A nanobody against a bacterial dinitrogenase iron-molybdenum cofactor protein

The target protein: MKIAITSQGKEQNSQPDMSFGRAKWFIIYDEDTGRLEAIENAQNVQTAHGAGINAAQTVADLGAGVVLTGNVGPNAFRTLQAAGIRIVLFDKNRKTVEDVLQGWKTGDFSEATKATVKGHRV

The starting nanobody, numbered sequentially along its chain: QVQLQESGGGLVQPGGSLRLSCAASGSIDDDYRLGWYRQAPGKQREQVATISYKGYAFYADSVKGRFTISRDNAKNTVYLQMNSLKPEDTAVYYCNAYLSTSSEHGRVSWGQGTQVTVSS

Co-folded model of the target and the binder:
Amino acid sequence: MKIAITSQGKEQNSQPDMSFGRAKWFIIYDEDTGRLEAIENAQNVQTAHGAGINAAQTVADLGAGVVLTGNVGPNAFRTLQAAGIRIVLFDKNRKTVEDVLQGWKTGDFSEATKATVKGHRV
Amino acid sequence: QVQLQESGGGLVQPGGSLRLSCAASGSIDDDYRLGWYRQAPGKQREQVATISYKGYAFYADSVKGRFTISRDNAKNTVYLQMNSLKPEDTAVYYCNAYLSTSSEHGRVSWGQGTQVTVSS
Repeated sequence: MKIAITSQGKEQNSQPDMSFGRAKWFIIYDEDTGRLEAIENAQNVQTAHGAGINAAQTVADLGAGVVLTGNVGPNAFRTLQAAGIRIVLFDKNRKTVEDVLQGWKTGDFSEATKATVKGHRV
Repeated sequence: QVQLQESGGGLVQPGGSLRLSCAASGSIDDDYRLGWYRQAPGKQREQVATISYKGYAFYADSVKGRFTISRDNAKNTVYLQMNSLKPEDTAVYYCNAYLSTSSEHGRVSWGQGTQVTVSS
């Protein structure tokens, strides 16, 4: 299963990004192989409402089954849910993507059952 | 660059149906999103629907359940099936192509628009 982690940079020691739709990077962790891949998220989406949808469609096309992020807007939530992608929330106290990934492996985080911010905040 | 040509607009009675098509020139790879937007007179352009390369769609609340977006990657074409049309759907409909994953290709392409008029 592939897991997408929102990140401010492309490295395992990069700071996680609390924003789903406007995250600069998705770090894709493959649970079957242990591989990590960094995918840049487009930053020139024309409207704030489009960024969450675009990000959700990107991670869906990449084959992610789970998204680890800090916050998710209503449009991103609906798009991820329609794609069958689970949404799991980390908090700002996680300092690196590696820390977030470790917390996932130990079951530290809760699933989102609704959007955590209004749509344009992604 | 991707160039987009819309077709299928027209005049229809309330409750009627239309199917919009948008043909893209050149090769559209798996990095792009296709979508439909609309602009009524005096209003801002609004998103109607978008679709990813693998077919993951989003719909505005105002059209969900009535409109269906689809794409044919072999033909480089996106469609909007519009059912149960209302006068409030009257607008110029624009096709859009947007690169989704790379800032190196961070260009947005728009079609010229096709008019949809829903009136008695």

All structures and binding outcomes here are computed predictions, and none has been measured.

What does Phe58Arg do to predicted binding? The binder's Phe58, in CDR2, rests against target Ile53, Asn75 and Arg78. The mutation is predicted to weaken binding greatly, and the variant cannot be placed reliably on the target. A flat ring probably suits this helical surface, whereas arginine brings a positive charge toward target Arg78. The starting design remains the template on which mutations are made.

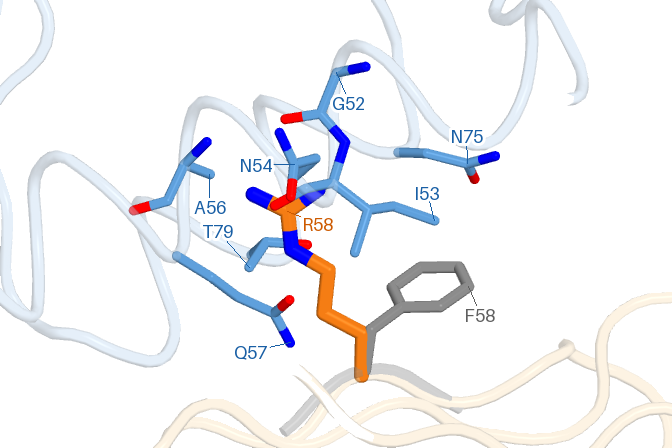
Phe58Arg overlaid on the template's pose near target Ile53, Asn75 and Thr79, with the old side chain gray, the new one orange and the target blue. Throughout, dashed lines are the polar contacts of just the one model drawn; the text follows the consensus of the predictions, so the two can differ.

Where does a variant with Arg33Thr, Ser52Asn and Phe58Thr land relative to the template? Arg33, in CDR1, hydrogen-bonds to target Gln57 and Thr58, Ser52 meets target Gln57 and Asp61, and Phe58 covers target Ile53. The prediction puts it far below, with no dependable binding geometry. Three contacting side chains change at once, so the blame cannot be divided.

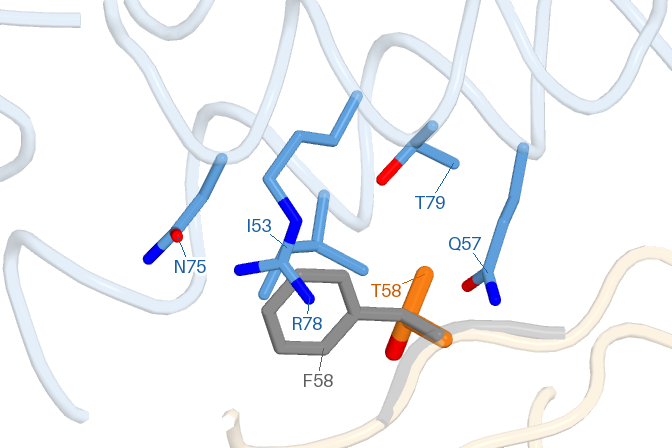
Phe58Thr overlaid on the template's pose beside target Ile53, Asn75 and Arg78.

How does the Ser102His variant bind compared with the template? Ser102, in CDR3, only grazes target Glu40. The variant is predicted to bind about as well. Histidine grazes the same glutamate, and binder Val108 loses contact with target Gln46. This position seems too peripheral for the swap to matter, and the template stays unchanged.

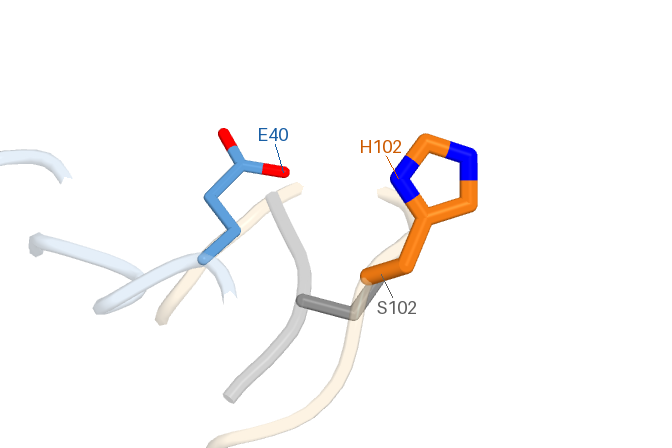
Ser102His beside target Glu40.

Is it true that a variant with Tyr59Ala, Tyr98Phe and Val108Ala binds about as well as the template? The backbone of Tyr59 hydrogen-bonds to target Arg78, while in CDR3 Tyr98 lies against target Asn44 and Asn54, and Val108 against target Gln46. No, it is predicted to bind better, and it becomes the template. Both alanines keep the old contacts, Phe98 adds target Ala42 and Gln43, and binder Trp110 now meets target Thr47. Without its hydroxyl, the ring may settle more closely against the target loop, though no mutation is tested alone.

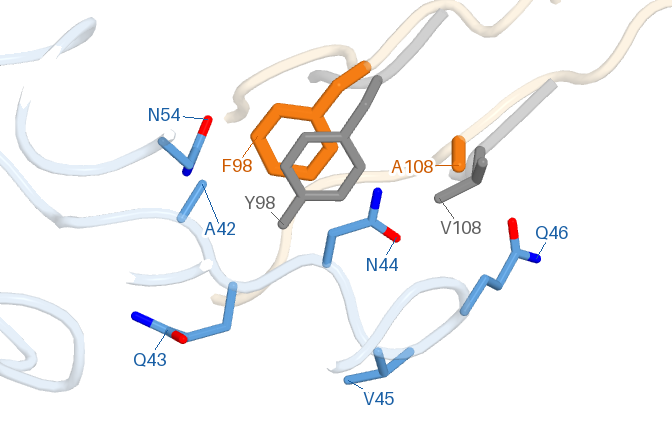
Tyr98Phe and Val108Ala with target Ala42, Gln43, Asn44, Gln46 and Asn54.

What happens to predicted binding with Thr50Leu? Thr50, in CDR2, hydrogen-bonds to target Gln57 through both backbone and side chain. Modelled binding becomes much weaker, so the mutation is dropped. Leucine keeps the backbone bond and reaches target Ile53, but it has no hydroxyl to offer the glutamine. The extra nonpolar contact apparently cannot replace a small polar partner.

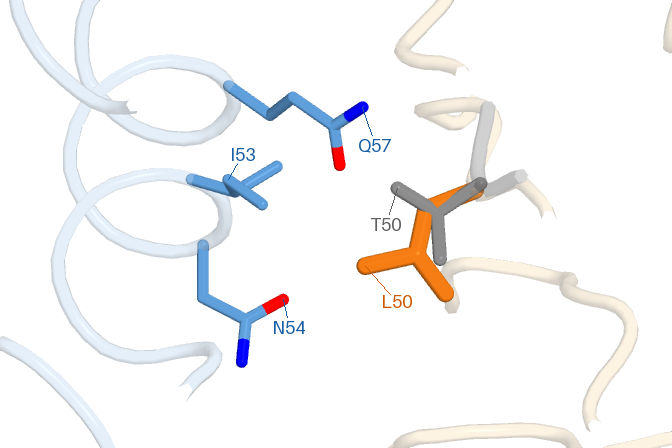
Thr50Leu near target Ile53, Asn54 and Gln57.

Does Asp31Arg land above or below the template? Asp31, in CDR1, sits close to another negative charge, target Asp61. The prediction places the variant above, and it takes over as the template. Arg31 makes no lasting contact with the target, so the likely benefit is relief of repulsion. Elsewhere, binder Thr101 gains contact with target Ile39, while binder Arg33 and Ala108 let go of target Thr58 and Gln46, respectively.

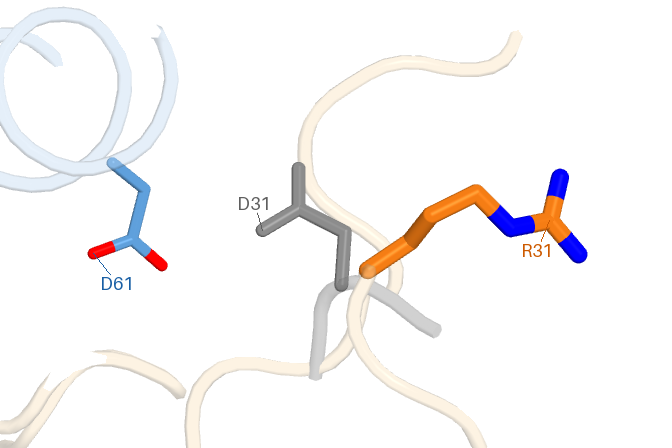
Asp31Arg near target Asp61.

How tightly does the Lys54Tyr variant bind next to this template? Lys54, in CDR2, lies against target Asp61 and shares hydrogen bonds with it involving the backbones. It is predicted to bind far more weakly, and is discarded. The nanobody shifts, with Tyr54 hydrogen-bonding to target Lys2 and leaning on target Leu62 and Gly63. Binder Arg31 and Arg33 find salt bridges to target Glu37 and Asp61, but binder Arg33 leaves target Asn54 and binder Tyr37 leaves target Thr47. A flexible, positive lysine probably fits beside the aspartate better than a bulky ring, and the new salt bridges do not compensate.

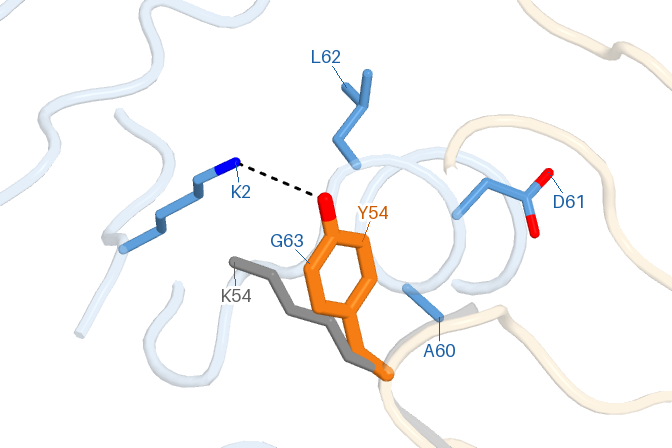
Lys54Tyr, with the old binder overlaid on the new pose, near target Lys2, Asp61, Leu62 and Gly63.

Suppose we claim that Arg33Ser, Ile51Ser and Arg107Ile together leave binding about equal. True or false? Arg33 now hydrogen-bonds to target Asn54 and lies along target Gln57, Ile51 just brushes that glutamine, and Arg107 has no stable target contact. False: predicted binding is far worse, and no credible complex emerges. Serine probably lacks the reach of Arg33, and Ile51 may help support CDR2, but these effects cannot be separated.

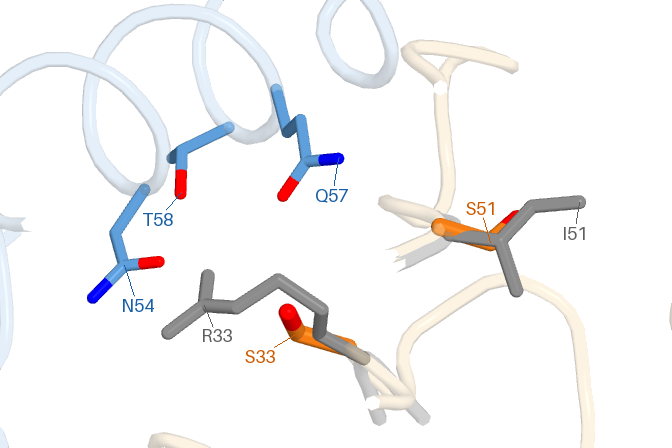
Arg33Ser and Ile51Ser overlaid on the template's pose by target Asn54, Gln57 and Thr58.

What do Arg33Pro, Phe98Ile and Ser103Thr do to binding? Arg33 engages target Asn54 and Gln57, Phe98 covers target Ala42, Gln43 and Asn44, and the backbone of Ser103 bonds to target Glu40. They weaken predicted binding sharply. The binder moves, leaving Pro33 against target Gln57, Ile98 against target Asn54 and Thr103 without a steady partner. CDR2 also loses contacts with target Gln57 and Asp61. Giving up both a long polar side chain and a broad ring may leave too little to hold the original orientation.

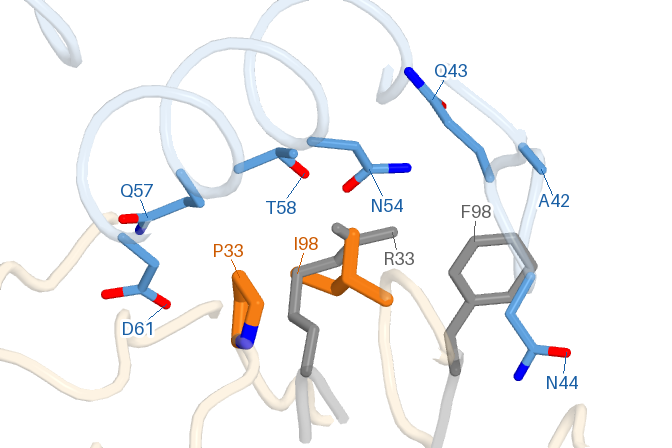
Phe98Ile and Arg33Pro with target Ala42, Gln43, Asn44, Asn54 and Gln57.

Where does Ser52Arg stand against the template? Ser52, in CDR2, hydrogen-bonds to target Asp61. It falls far below in predicted binding, with no trustworthy placement on the target. Arginine can pair with aspartate, but it needs room. This spot probably fits only a short side chain, so matching the charge is not enough.

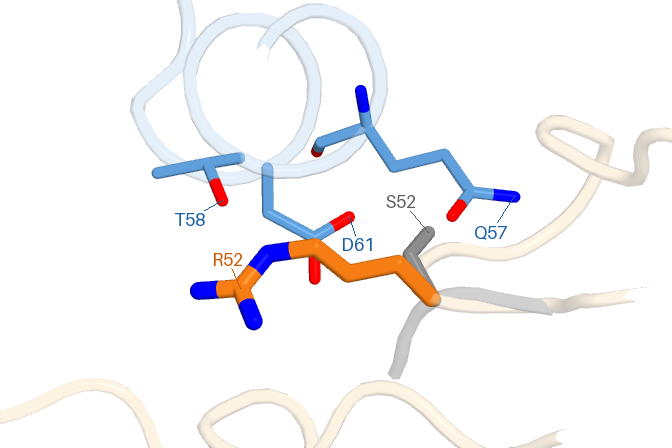
Ser52Arg overlaid on the template's pose near target Gln57, Thr58 and Asp61.

How does a variant with Tyr56Phe, Ala57Met and Leu99Pro compare in binding? Tyr56 bonds through its backbone to target Gln57 and lies over target Ala60, Asp61 and Ala83. Ala57 and Leu99 make only glancing contact, with target Gln57 and Ala42 respectively. The variant is expected to bind much more weakly. Phe56 keeps the tyrosine's contacts, Met57 also skims target Thr79, and Pro99 still skims target Ala42. However, binder Ser100 trades its backbone-to-backbone bond with target Ala42 for a bond to target Thr58, and binder Tyr37 loses target Thr47. Proline may be reshaping CDR3, although it is not tested alone.

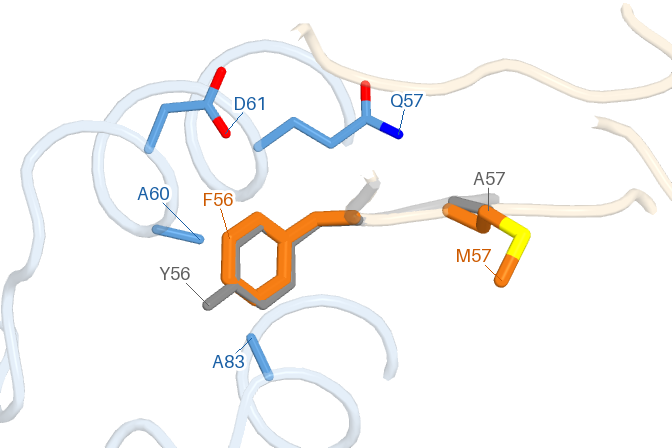
Tyr56Phe and Ala57Met with target Gln57, Ala60, Asp61 and Ala83.

Would it be true to say that a variant with Asn96Phe, Ser100Arg and Ser102Arg matches the template? In CDR3, Asn96 lightly touches target Asn44, Ser100 pairs backbones with target Ala42, and Ser102 grazes target Glu40 and Ala42. No, it is predicted to bind worse, though the drop is moderate. Phe96 finds no steady partner, Arg100 rests on target Ala42 without the backbone bond, and Arg102 only grazes target Glu40. Binder Phe98 and Thr101 lose target Ala42 and Ile39, respectively, and binder Trp110 loses its hydrogen bond to target Gln46. The larger side chains may hold CDR3 away from the target loop.

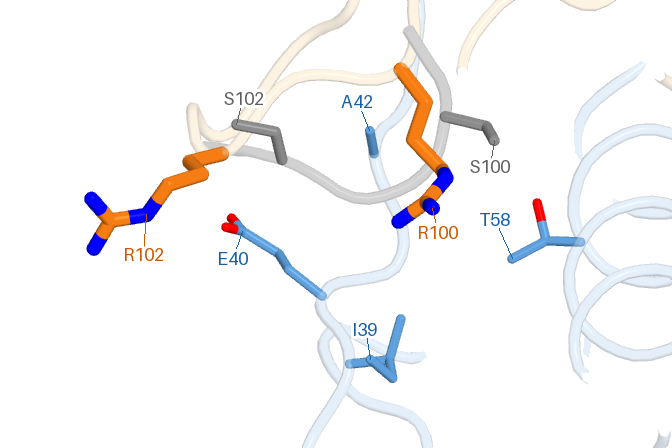
Ser100Arg and Ser102Arg near target Ile39, Glu40, Ala42 and Thr58.

What is the effect of Asp29Ser, Tyr56Arg and Ser100Val? Asp29 has no lasting target contact, Tyr56 covers target Ala60, Asp61 and Ala83, and Ser100 pairs with the backbone of target Ala42. Computed binding weakens greatly. Ser29 stays uninvolved, Arg56 keeps only the backbone bond to target Gln57, and Val100 merely brushes target Ile39 and Thr58. Nearby contacts rearrange, with binder Arg33 switching its hydrogen bond from target Asn54 to Thr58. Losing the ring over the two alanines and losing the backbone pairing could both contribute.

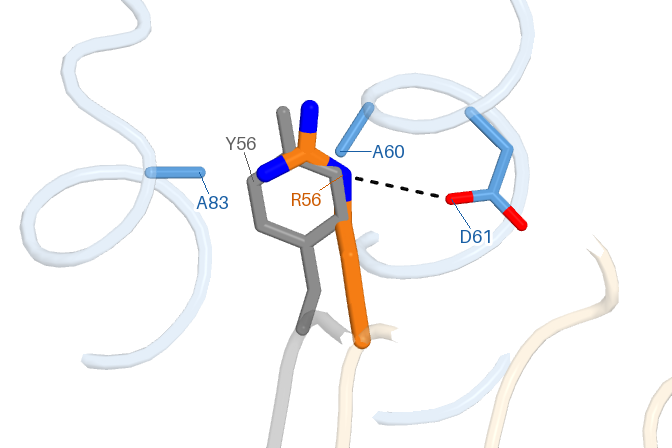
Tyr56Arg beside target Ala60, Asp61 and Ala83.

Where does Ile51Pro fall relative to the template? Ile51, in CDR2, has only slight contact with target Gln57. It is predicted to fall far below, and the complex cannot be modelled with confidence. So slight a contact does not explain the loss. Ile51 probably supports the strand carrying binder Thr50 and Ser52, which proline, with its constrained backbone and missing amide hydrogen, could distort.

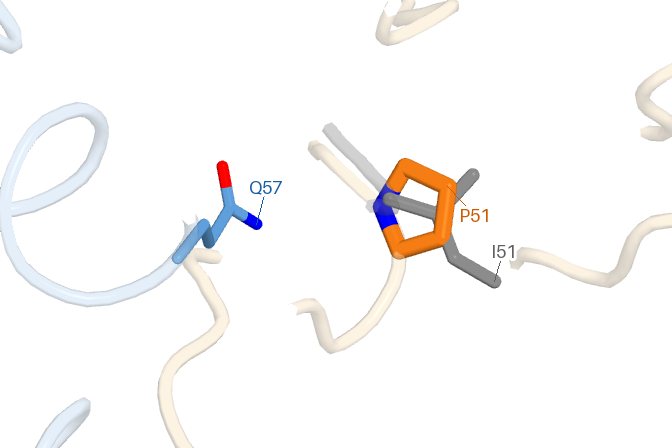
Ile51Pro overlaid on the template's pose near target Gln57.

How well does a variant with Lys54Tyr, Phe98Pro and Leu99Ile bind beside the template? Lys54 holds target Asp61, Phe98 lies along target Ala42 to Asn44, and Leu99 brushes target Ala42. Predicted binding is far weaker, with no reliable arrangement of the two chains. Lys54Tyr alone is already costly in the predictions, so it could suffice, and the share of the CDR3 mutations is unknown.

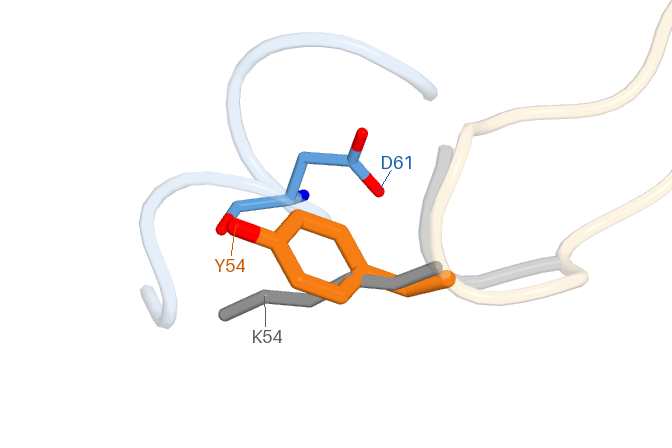
Lys54Tyr overlaid on the template's pose beside target Asp61.

True or false: a variant with Thr50Gly, Tyr53Asp and Tyr56Lys binds about as well as the template? Thr50 bonds to target Gln57, the backbone of Tyr53 bonds to target Asp61, and Tyr56 covers target Ala60 and Ala83. False, since it is predicted to bind far worse and finds no convincing placement. It removes a hydroxyl, replaces both rings and puts an acid near target Asp61, any of which could matter.

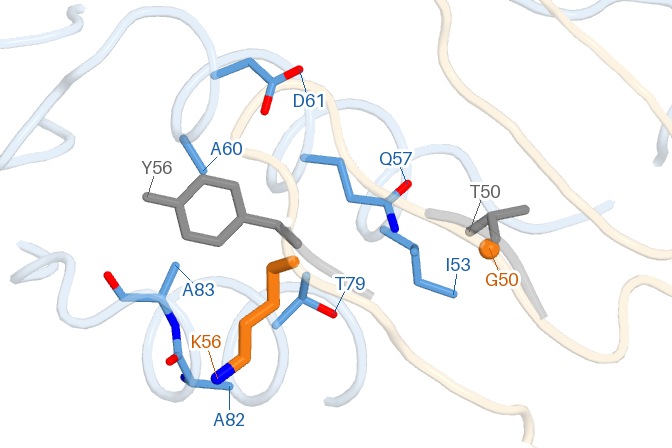
Tyr56Lys and Thr50Gly overlaid on the template's pose near target Ile53, Gln57, Ala60, Asp61 and Ala83.

The best design overall carries Asp31Arg, Tyr59Ala, Tyr98Phe and Val108Ala. It is predicted to bind better than the starting nanobody, through a confidently modelled interface.

Its sequence: QVQLQESGGGLVQPGGSLRLSCAASGSIDDRYRLGWYRQAPGKQREQVATISYKGYAFAADSVKGRFTISRDNAKNTVYLQMNSLKPEDTAVYYCNAFLSTSSEHGRASWGQGTQVTVSS

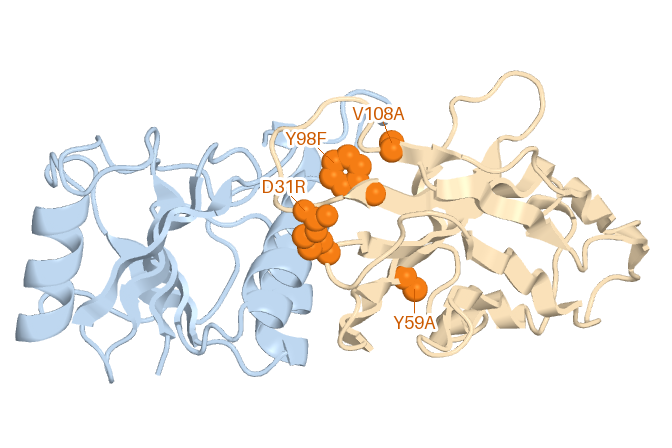
The final complex, with the target pale blue, the binder pale orange and the side chains that differ from the start as orange spheres.

What, then, does this target want? Along the helix bearing target Gln57 and Asp61, the predictions favor small hydroxyl side chains at binder positions 50 and 52, lysine at 54 and a long polar arginine at 33, with Ile51 likely supporting CDR2. They favor aromatic rings at binder position 58, over target Ile53, and probably at 56, over target Ala60 and Ala83. The binder's own Asp61 adds a salt bridge to target Arg78.

Along the target stretch from Ile39 to Thr47, the favored design has phenylalanine at binder position 98, a serine at 100 that pairs backbones with target Ala42, and framework Tyr37 and Trp110 against target Thr47. The predictions argue against an acid at binder position 31, bulky replacements at 50, 52 or 54, arginine at 58 and proline at 51. Less certainly, they also argue against prolines or several added large side chains in CDR3.